The target is a polyprenyl synthetase from Limosilactobacillus: MKFPHHEELTEGLGTLVGQLPPLIKELLDPSVDATDRDLRLHLFALLTTGRELTMDQVQAACLPEFLALGMSMNPASFNPSQTTPGDLAQQKARTYLFPYLMNRYLAGLRLINTPAALLSEFEVDAGDLAIAQLQRLQYNYNAHFKVANYLADLKARTGLLASLTARHAMTSVTKSAEVIGLAGQIGQSLAVAAHIIDECDQLTTPTYFTERIVTGTYPLALLFTREREATWLDQFFAQPHRPSEADFARAAQLTIDNGRGPALEMAGELLSQTQLDVQVLPVGPAKDGLSQFITQVTNDIKSEY

The starting design is a 64-residue minibinder: LGRRRPDDTPEEVAAAFEAYEEAMERLLAKDGEVFENFGLSADEEFQDELSALHEDLVEAALDL

Backbone model:
């Protein structure tokens, strides 16, 4: 997706990531959560609405991306009997990447001269993201994971990260704590909605559903479908061995037919609430640009639920 | 938000990190049992074990 300052922000991020040690860069996968990152950068651009971003603003937009990269490096579940020593060593290395990238974020806050009134707040938020990452692990391969758990988890991770990006953007524009806080609220709800929409769009990709089930990271649409098709899905999940391709295909189709619509409706409700918050912003290009963007996203999904 | 005390010795700090690493490894390996038995994801006893391992992990993380 192309947006104002897209090339400038992307180049700035590339420069900062390029400064990381070669071992760290080898372990990064820039495609992981790329849609969430593009939304955060777009949000930053809409909130800053200048012809030219300052060097500090580009750095402020990119600092939360160190946290995002660290969050993407979470250790994966493994089968000890089928995992090589080299795979285990790489997995252990990934365990230490988040603390390193957290330190890069915290050091960066001081290098861009973050106002003292906000420094403690941003440091607490970075710590809260670390706790949220630990709390997320309880939901892997969990049959009791419900819609409410999904939303709380997504708000605490994807939402909080977007809130940081939005507050960093507004800190560069105004000293009003009220406006900065409002931007954080807008960023949180917008990112949650956008994540749900992207997840629902990916359900139409043949292997996406299977990968989410195999990795134990269940999509929202599946959670809605379990409320409606409990008998069949309970049998599907109780199988002692990996389900057949036909069973995966049937589960995926049930999820599209029964869960995608409710998931998109939830995203639409979040967008409506976010639009109300945007109307509270001071009159100006940021308010107009955000309102137009939210309207466009809302209209794009309306025919699908 | 760790609970680190200013007076901890280097040996006490190292032990806290090791406890965190062990707790993480136990949780991830337990989850990995689903690679041999897919149905464990729906098993109540399995989920209770995961919850206990997760609580151990959070406690170890807070002690850092």

The site combines helices and loops. The binder's first helix lies against target Tyr96, Leu137 and the loop from Pro75 to Asn79. Its short second helix meets a hydrophobic patch around target Ile213, Phe236 and Phe237, and its third runs past target Leu134, Gln138 and the loop from Tyr141 to His144. Residues numbered above 64 always belong to the target.

All structures and effects on binding described here are computed, not measured. Each variant is made from the best design so far, called the parent, and compared with it.

## Asn37 to Met

Binder Asn37 sits in the loop after the first helix and only grazes target Pro240. If tested, the Met variant should come out far behind the parent. It has no reliable bound arrangement, and so slight a contact does not explain the loss. Asn may support a turn that Met adopts less easily.

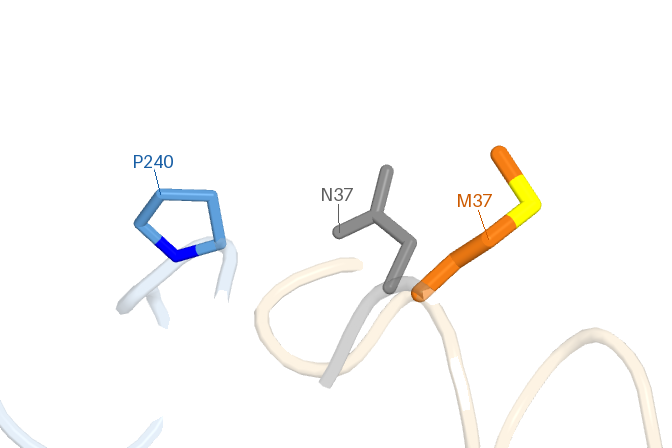
Asn37 to Met, laid onto the parent's pose near target Pro240, with the old side chain gray, the new one orange and target residues blue. These views use one predicted model apiece and draw its polar contacts as dashes; the discussion ignores those that don't recur across predictions.

## Val34 to Glu

Binder Val34, late in the first helix, rests against target Tyr141. Calculations indicate that Glu here disfavors complex formation. The binder's placement becomes uncertain, plausibly because a carboxylate is costly to bury against an aromatic ring.

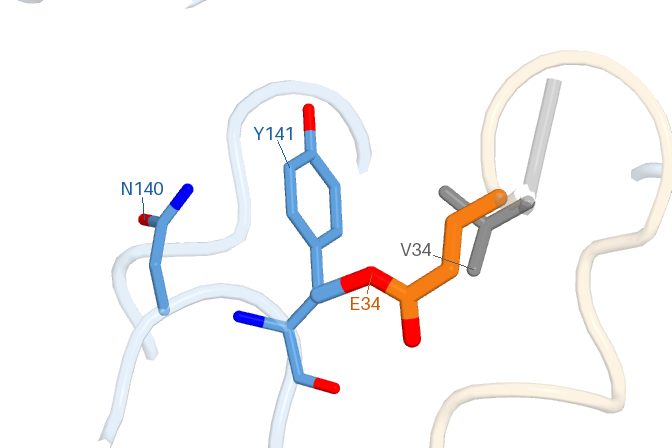
Val34 to Glu, beside target Asn140 and Tyr141.

## Tyr20 to Glu, Gln47 to Asp

Binder Tyr20, in the first helix, brushes target Leu134. Gln47, in the third, hydrogen-bonds to the backbone of target Tyr141 and lies against Asn142 and His144. The variant is predicted to associate far less readily than the parent. No dependable complex emerges. Asp is shorter than Gln and its side chain cannot donate a hydrogen bond, but either edit could be responsible.

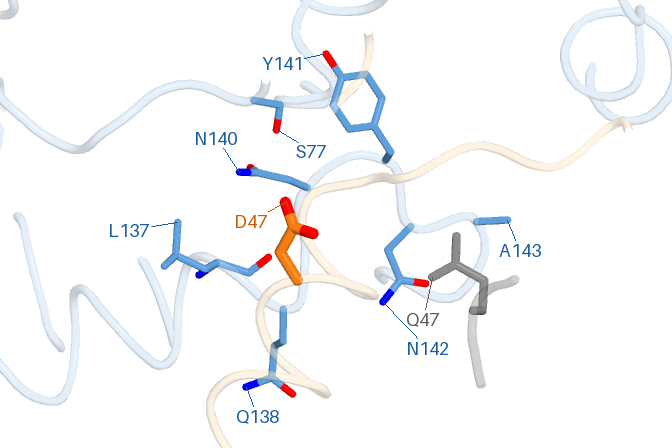
Gln47 to Asp, laid onto the parent's pose near target Tyr141, Asn142 and Ala143.

## Leu28 to Tyr, Ala61 to Ile

Binder Leu28, in the first helix, nestles against the target loop from Pro75 to Phe78, while Ala61, in the third, just reaches Leu134. Predicted binding after these edits is sharply reduced. The new contacts cannot be assigned. Tyr may be too bulky for the loop, although its effect cannot be separated from that of Ile.

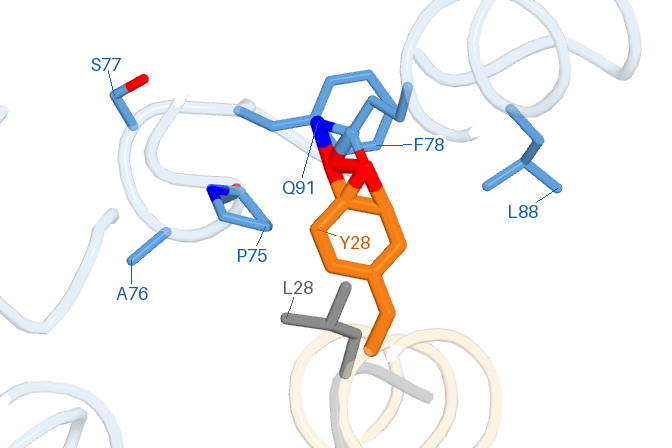
Leu28 to Tyr, with target Pro75, Ala76, Ser77 and Phe78.

## Ala29 to Ile, Glu44 to Asp

Binder Ala29, in the first helix, touches target Phe78, and Glu44, in the third, hydrogen-bonds to His144. In a test, this variant would be expected to trail the parent. Its position on the target is unresolved. Ile could crowd Phe78, or the shorter Asp could fall short of His144.

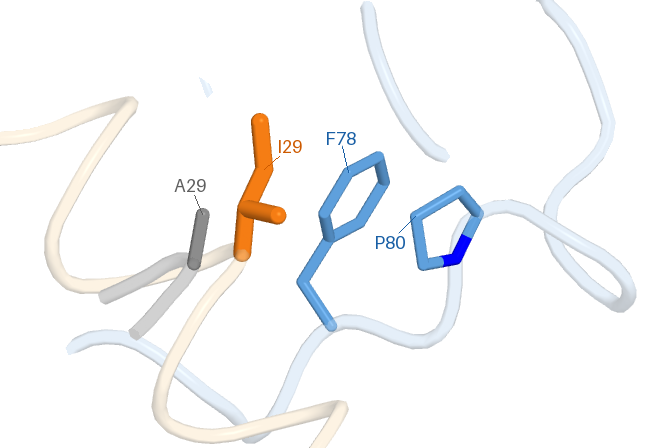
Ala29 to Ile, near target Phe78 and Pro80.

## Phe38 to Arg

Binder Phe38, in the second helix, sits among target Ile213, Phe236, Phe237 and His241 to Pro243, and its backbone hydrogen-bonds to that of Pro240. The calculations suggest that Arg disfavors the complex. No trustworthy pose results, probably because a largely nonpolar pocket cannot compensate a charged group for the water it sheds.

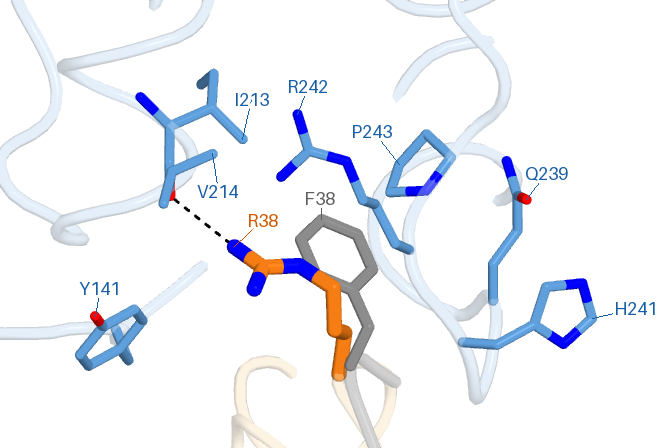
Phe38 to Arg, with target Ile213, Val214, Arg242 and Pro243.

## Phe38 to Tyr

This edit adds a hydroxyl to the same binder ring, amid target Ile213, Phe236 and Phe237. The modelled variant associates less readily than the parent. Again the pose is uncertain. Aromatic character alone seems insufficient, and the pocket may object to the extra length or polarity that Tyr and Arg both bring.

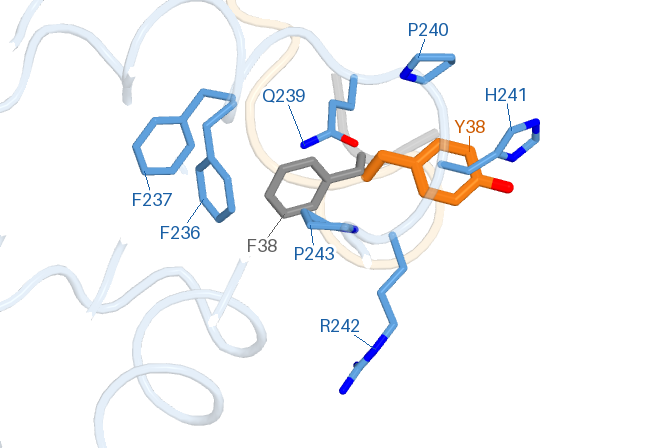
Phe38 to Tyr, laid onto the parent's pose among target Phe236, Phe237 and Gln239 to Pro243.

## Leu57 to Met

Binder Leu57, in the third helix, leans on target Leu134. Computed binding after the edit is about unchanged, and the parent is kept. Met touches the same residue, which suggests that either nonpolar side chain can supply this contact.

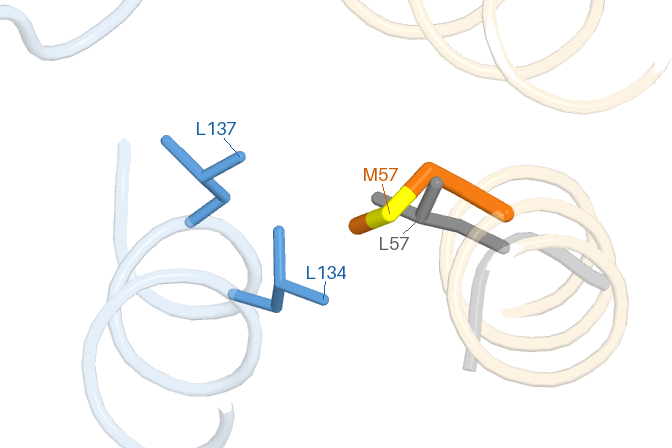
Leu57 to Met, beside target Leu134 and Leu137.

## His54 to Asn

Binder His54, in the third helix, hydrogen-bonds to the backbone of target Leu134 and contacts Leu137 and Gln138. If tested, the Asn variant should come out ahead, and it becomes the parent.

Asn keeps the hydrogen bond and the Gln138 contact while giving up Leu137. Elsewhere, hydrogen bonds appear between the binder's Ala42 backbone and target His144, and between binder Gln47 and target Asn142, while binder Phe38 loses touch with His241. The smaller amide may do the same polar job while letting neighboring segments settle more closely.

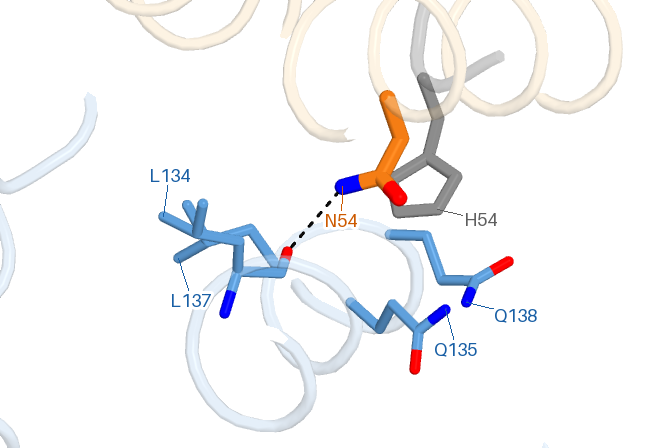
His54 to Asn, with target Leu134, Gln135, Leu137 and Gln138.

## Leu28 to Trp, Gln47 to Thr

In this parent, binder Leu28 contacts target Pro75 and Phe78. Gln47 hydrogen-bonds to target Asn142 and the Tyr141 backbone, and touches His144. Calculations indicate that the pair strongly disfavors complex formation. Without a credible pose the cause is open: Trp may overfill the space by the loop, and Thr is probably too short to replace Gln's bonds.

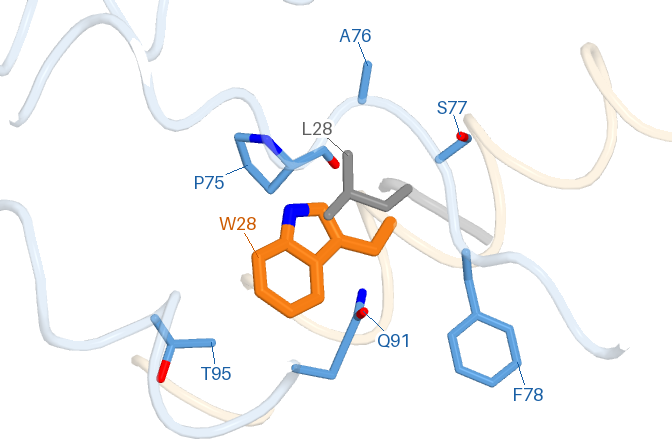
Leu28 to Trp, near target Pro75 to Phe78, Gln91 and Thr95.

## Tyr20 to Leu, Asp31 to Lys

Binder Tyr20 now lies against target Thr95 and hydrogen-bonds to its backbone. Asp31, also in the first helix, hydrogen-bonds to target Ser77. The variant is expected to associate much less readily than the parent. It cannot be placed reliably. Leu removes a hydroxyl and Lys reverses a charge, so either polar attachment may fail.

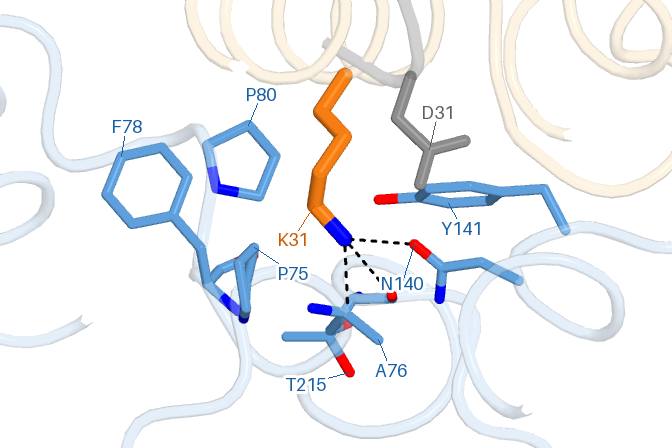
Asp31 to Lys, with target Pro75, Phe78, Asn140 and Tyr141.

## Gln47 to Met

Here binder Gln47, with its hydrogen bonds to target Tyr141 and Asn142, is edited alone. Predicted binding is greatly reduced, and no well-defined complex remains. Met has about the reach of Gln but lacks its amide, so the position appears to need hydrogen bonding as well as length.

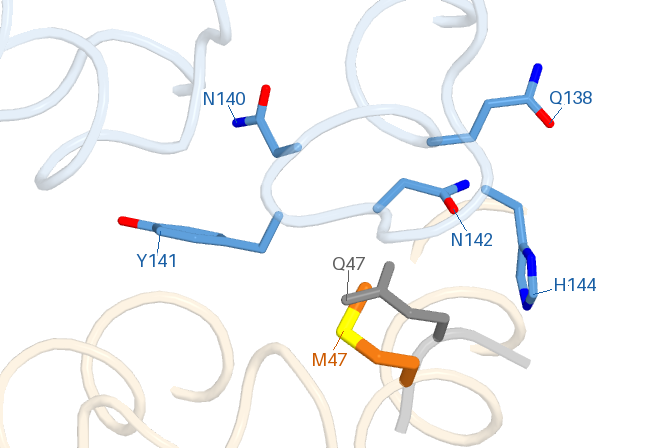
Gln47 to Met, beside target Tyr141, Asn142 and His144.

## Ala42 to Val, Gln47 to Asp

Binder Ala42, in the second helix, touches target Phe237 and bonds through its backbone to His144, on the loop that Gln47 also grips. Put to a test, the variant should fall far behind the parent. Its bound geometry is undetermined. Loss of the Gln47 amide could suffice, judging by the Met variant, so little can be concluded about Val.

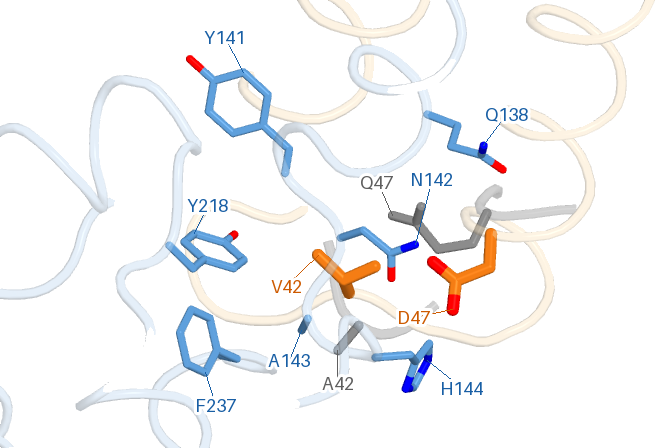
Ala42 to Val and Gln47 to Asp, laid onto the parent's pose near target Tyr141 to His144 and Phe237.

## Ser41 to Ala

Binder Ser41, in the second helix, touches target Tyr141 and shares a backbone hydrogen bond with Ala143. By calculation, Ala favors complex formation, and it is carried forward with Asn54.

The backbone bond survives, and although position 41 no longer contacts Tyr141, binder Phe35 now does. Ala may help by stabilizing the short helix, or by removing a hydroxyl that has no partner on the target.

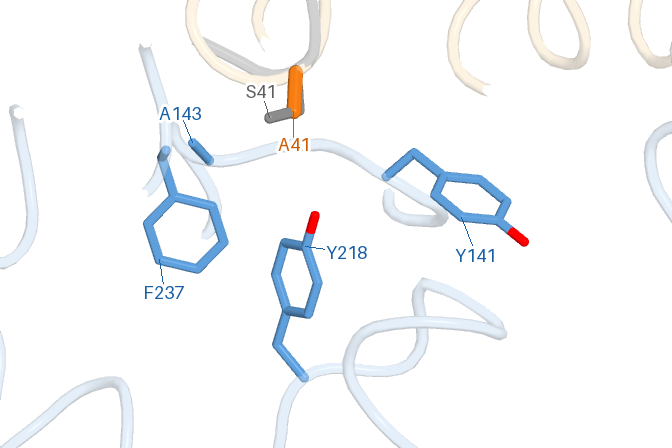
Ser41 to Ala, with target Tyr141, Ala143, Tyr218 and Phe237.

## Val58 to Leu

Binder Val58, in the third helix, rests on target Ile131. The variant is predicted to associate about as readily as the parent, which is retained. Leu contacts target Leu134 and Gln135 instead, apparently trading one patch of surface for another of similar worth.

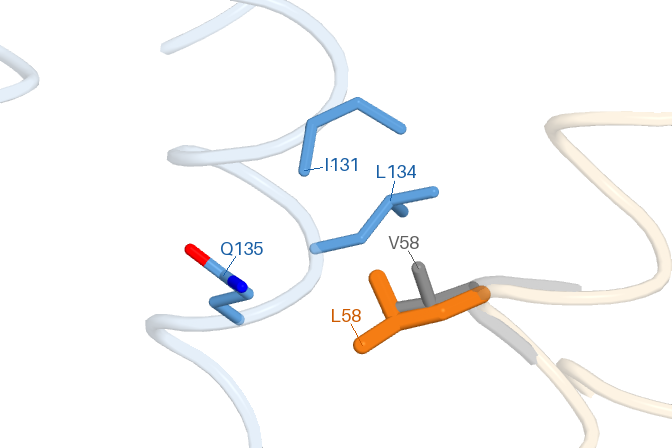
Val58 to Leu, near target Ile131, Leu134 and Gln135.

## Asp31 to Asn, Phe38 to Met

Binder Asp31 hydrogen-bonds to target Ser77 and touches Tyr141, while Phe38 occupies the pocket by Ile213, Phe236 and Phe237. Modelled binding after these edits is much reduced. No convincing pose is found. The other Phe38 variants cast suspicion on losing the ring, but Asn may contribute too.

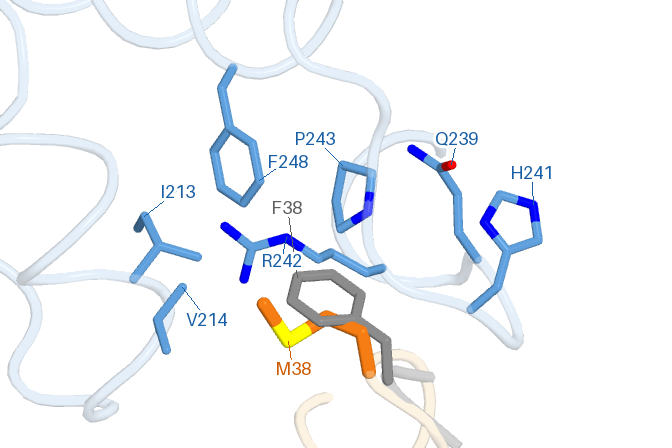
Phe38 to Met, with target Ile213, Val214, Gln239 and Pro243.

## Asp31 to Gln, Leu50 to Val

Binder Asp31, beside target Ser77 and Tyr141, changes together with Leu50, a third-helix residue with no consistent target contact. If tested, this variant should come out ahead of the parent, and both edits are kept.

Gln31 retains the Ser77 hydrogen bond and adds bonds to the backbones of target Leu137 and Asn140. Val50 only skims Gln138. Binder Glu44 gains contact with target His144, while Leu1 loses its contact with Pro99, Leu28 its backbone bond with Phe78, and Glu36 its bond to Asn79. A longer, neutral amide bridging separate target segments is a plausible explanation, though neither edit is examined alone.

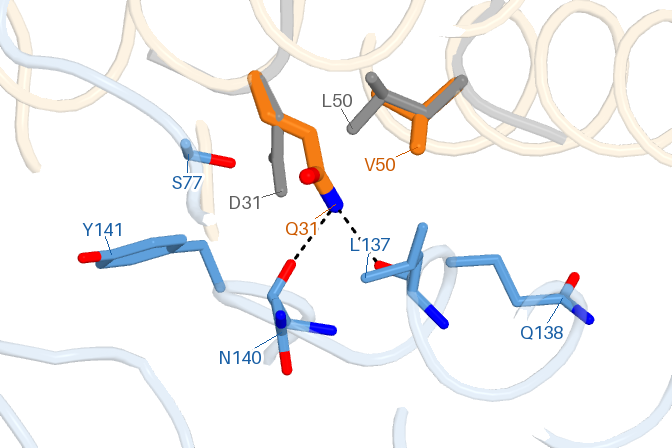
Asp31 to Gln and Leu50 to Val, with target Ser77, Leu137, Gln138, Asn140 and Tyr141.

## The resulting design and the target's preferences

The best design overall carries Asp31 to Gln, Ser41 to Ala, Leu50 to Val and His54 to Asn, and is predicted to bind far better than the start: LGRRRPDDTPEEVAAAFEAYEEAMERLLAKQGEVFENFGLAADEEFQDEVSALNEDLVEAALDL

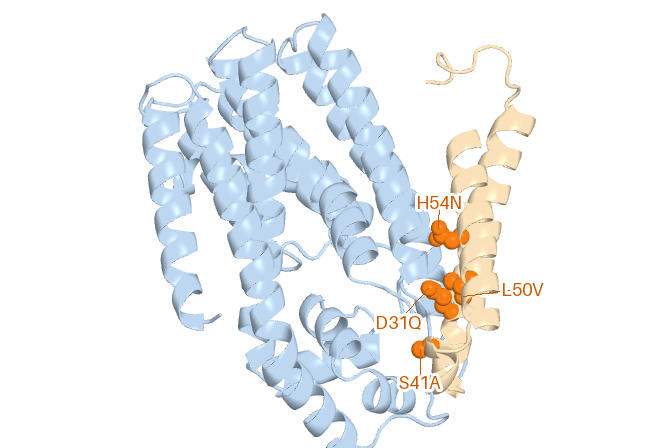
The final complex, with the target pale blue, the binder pale orange and side chains that differ from the start as orange spheres.

The predictions favor a binder that combines closely fitted nonpolar side chains with neutral amides facing the target's backbone. Binder Phe38 anchors the pocket formed by target Ile213, Phe236, Phe237 and Pro243, where it is preferred to both Tyr and Arg. Leu28 and Phe35 cover the target loop around Phe78, Met24 and Leu27 meet Leu137, and Val34 gives Tyr141 a nonpolar partner. Binder Tyr20 and Glu21 add hydrogen bonds to target Thr95 and Tyr96.

Among the amides, the predictions favor Gln47 against target Tyr141 and Asn142, Asn54 against the Leu134 backbone and, in company with Val50, Gln31 between Ser77, Leu137 and Asn140. Ala is preferred to Ser at binder position 41, where the backbone makes the bond. Positions 57 and 58 each accept another nonpolar residue with little predicted change.

The predictions argue against removing the amide at binder position 47, replacing Phe38, or putting Glu at 34 or Met at 37. Large aromatics at 28 and Lys at 31 also look unfavorable, though less certainly, since they appear only alongside other edits.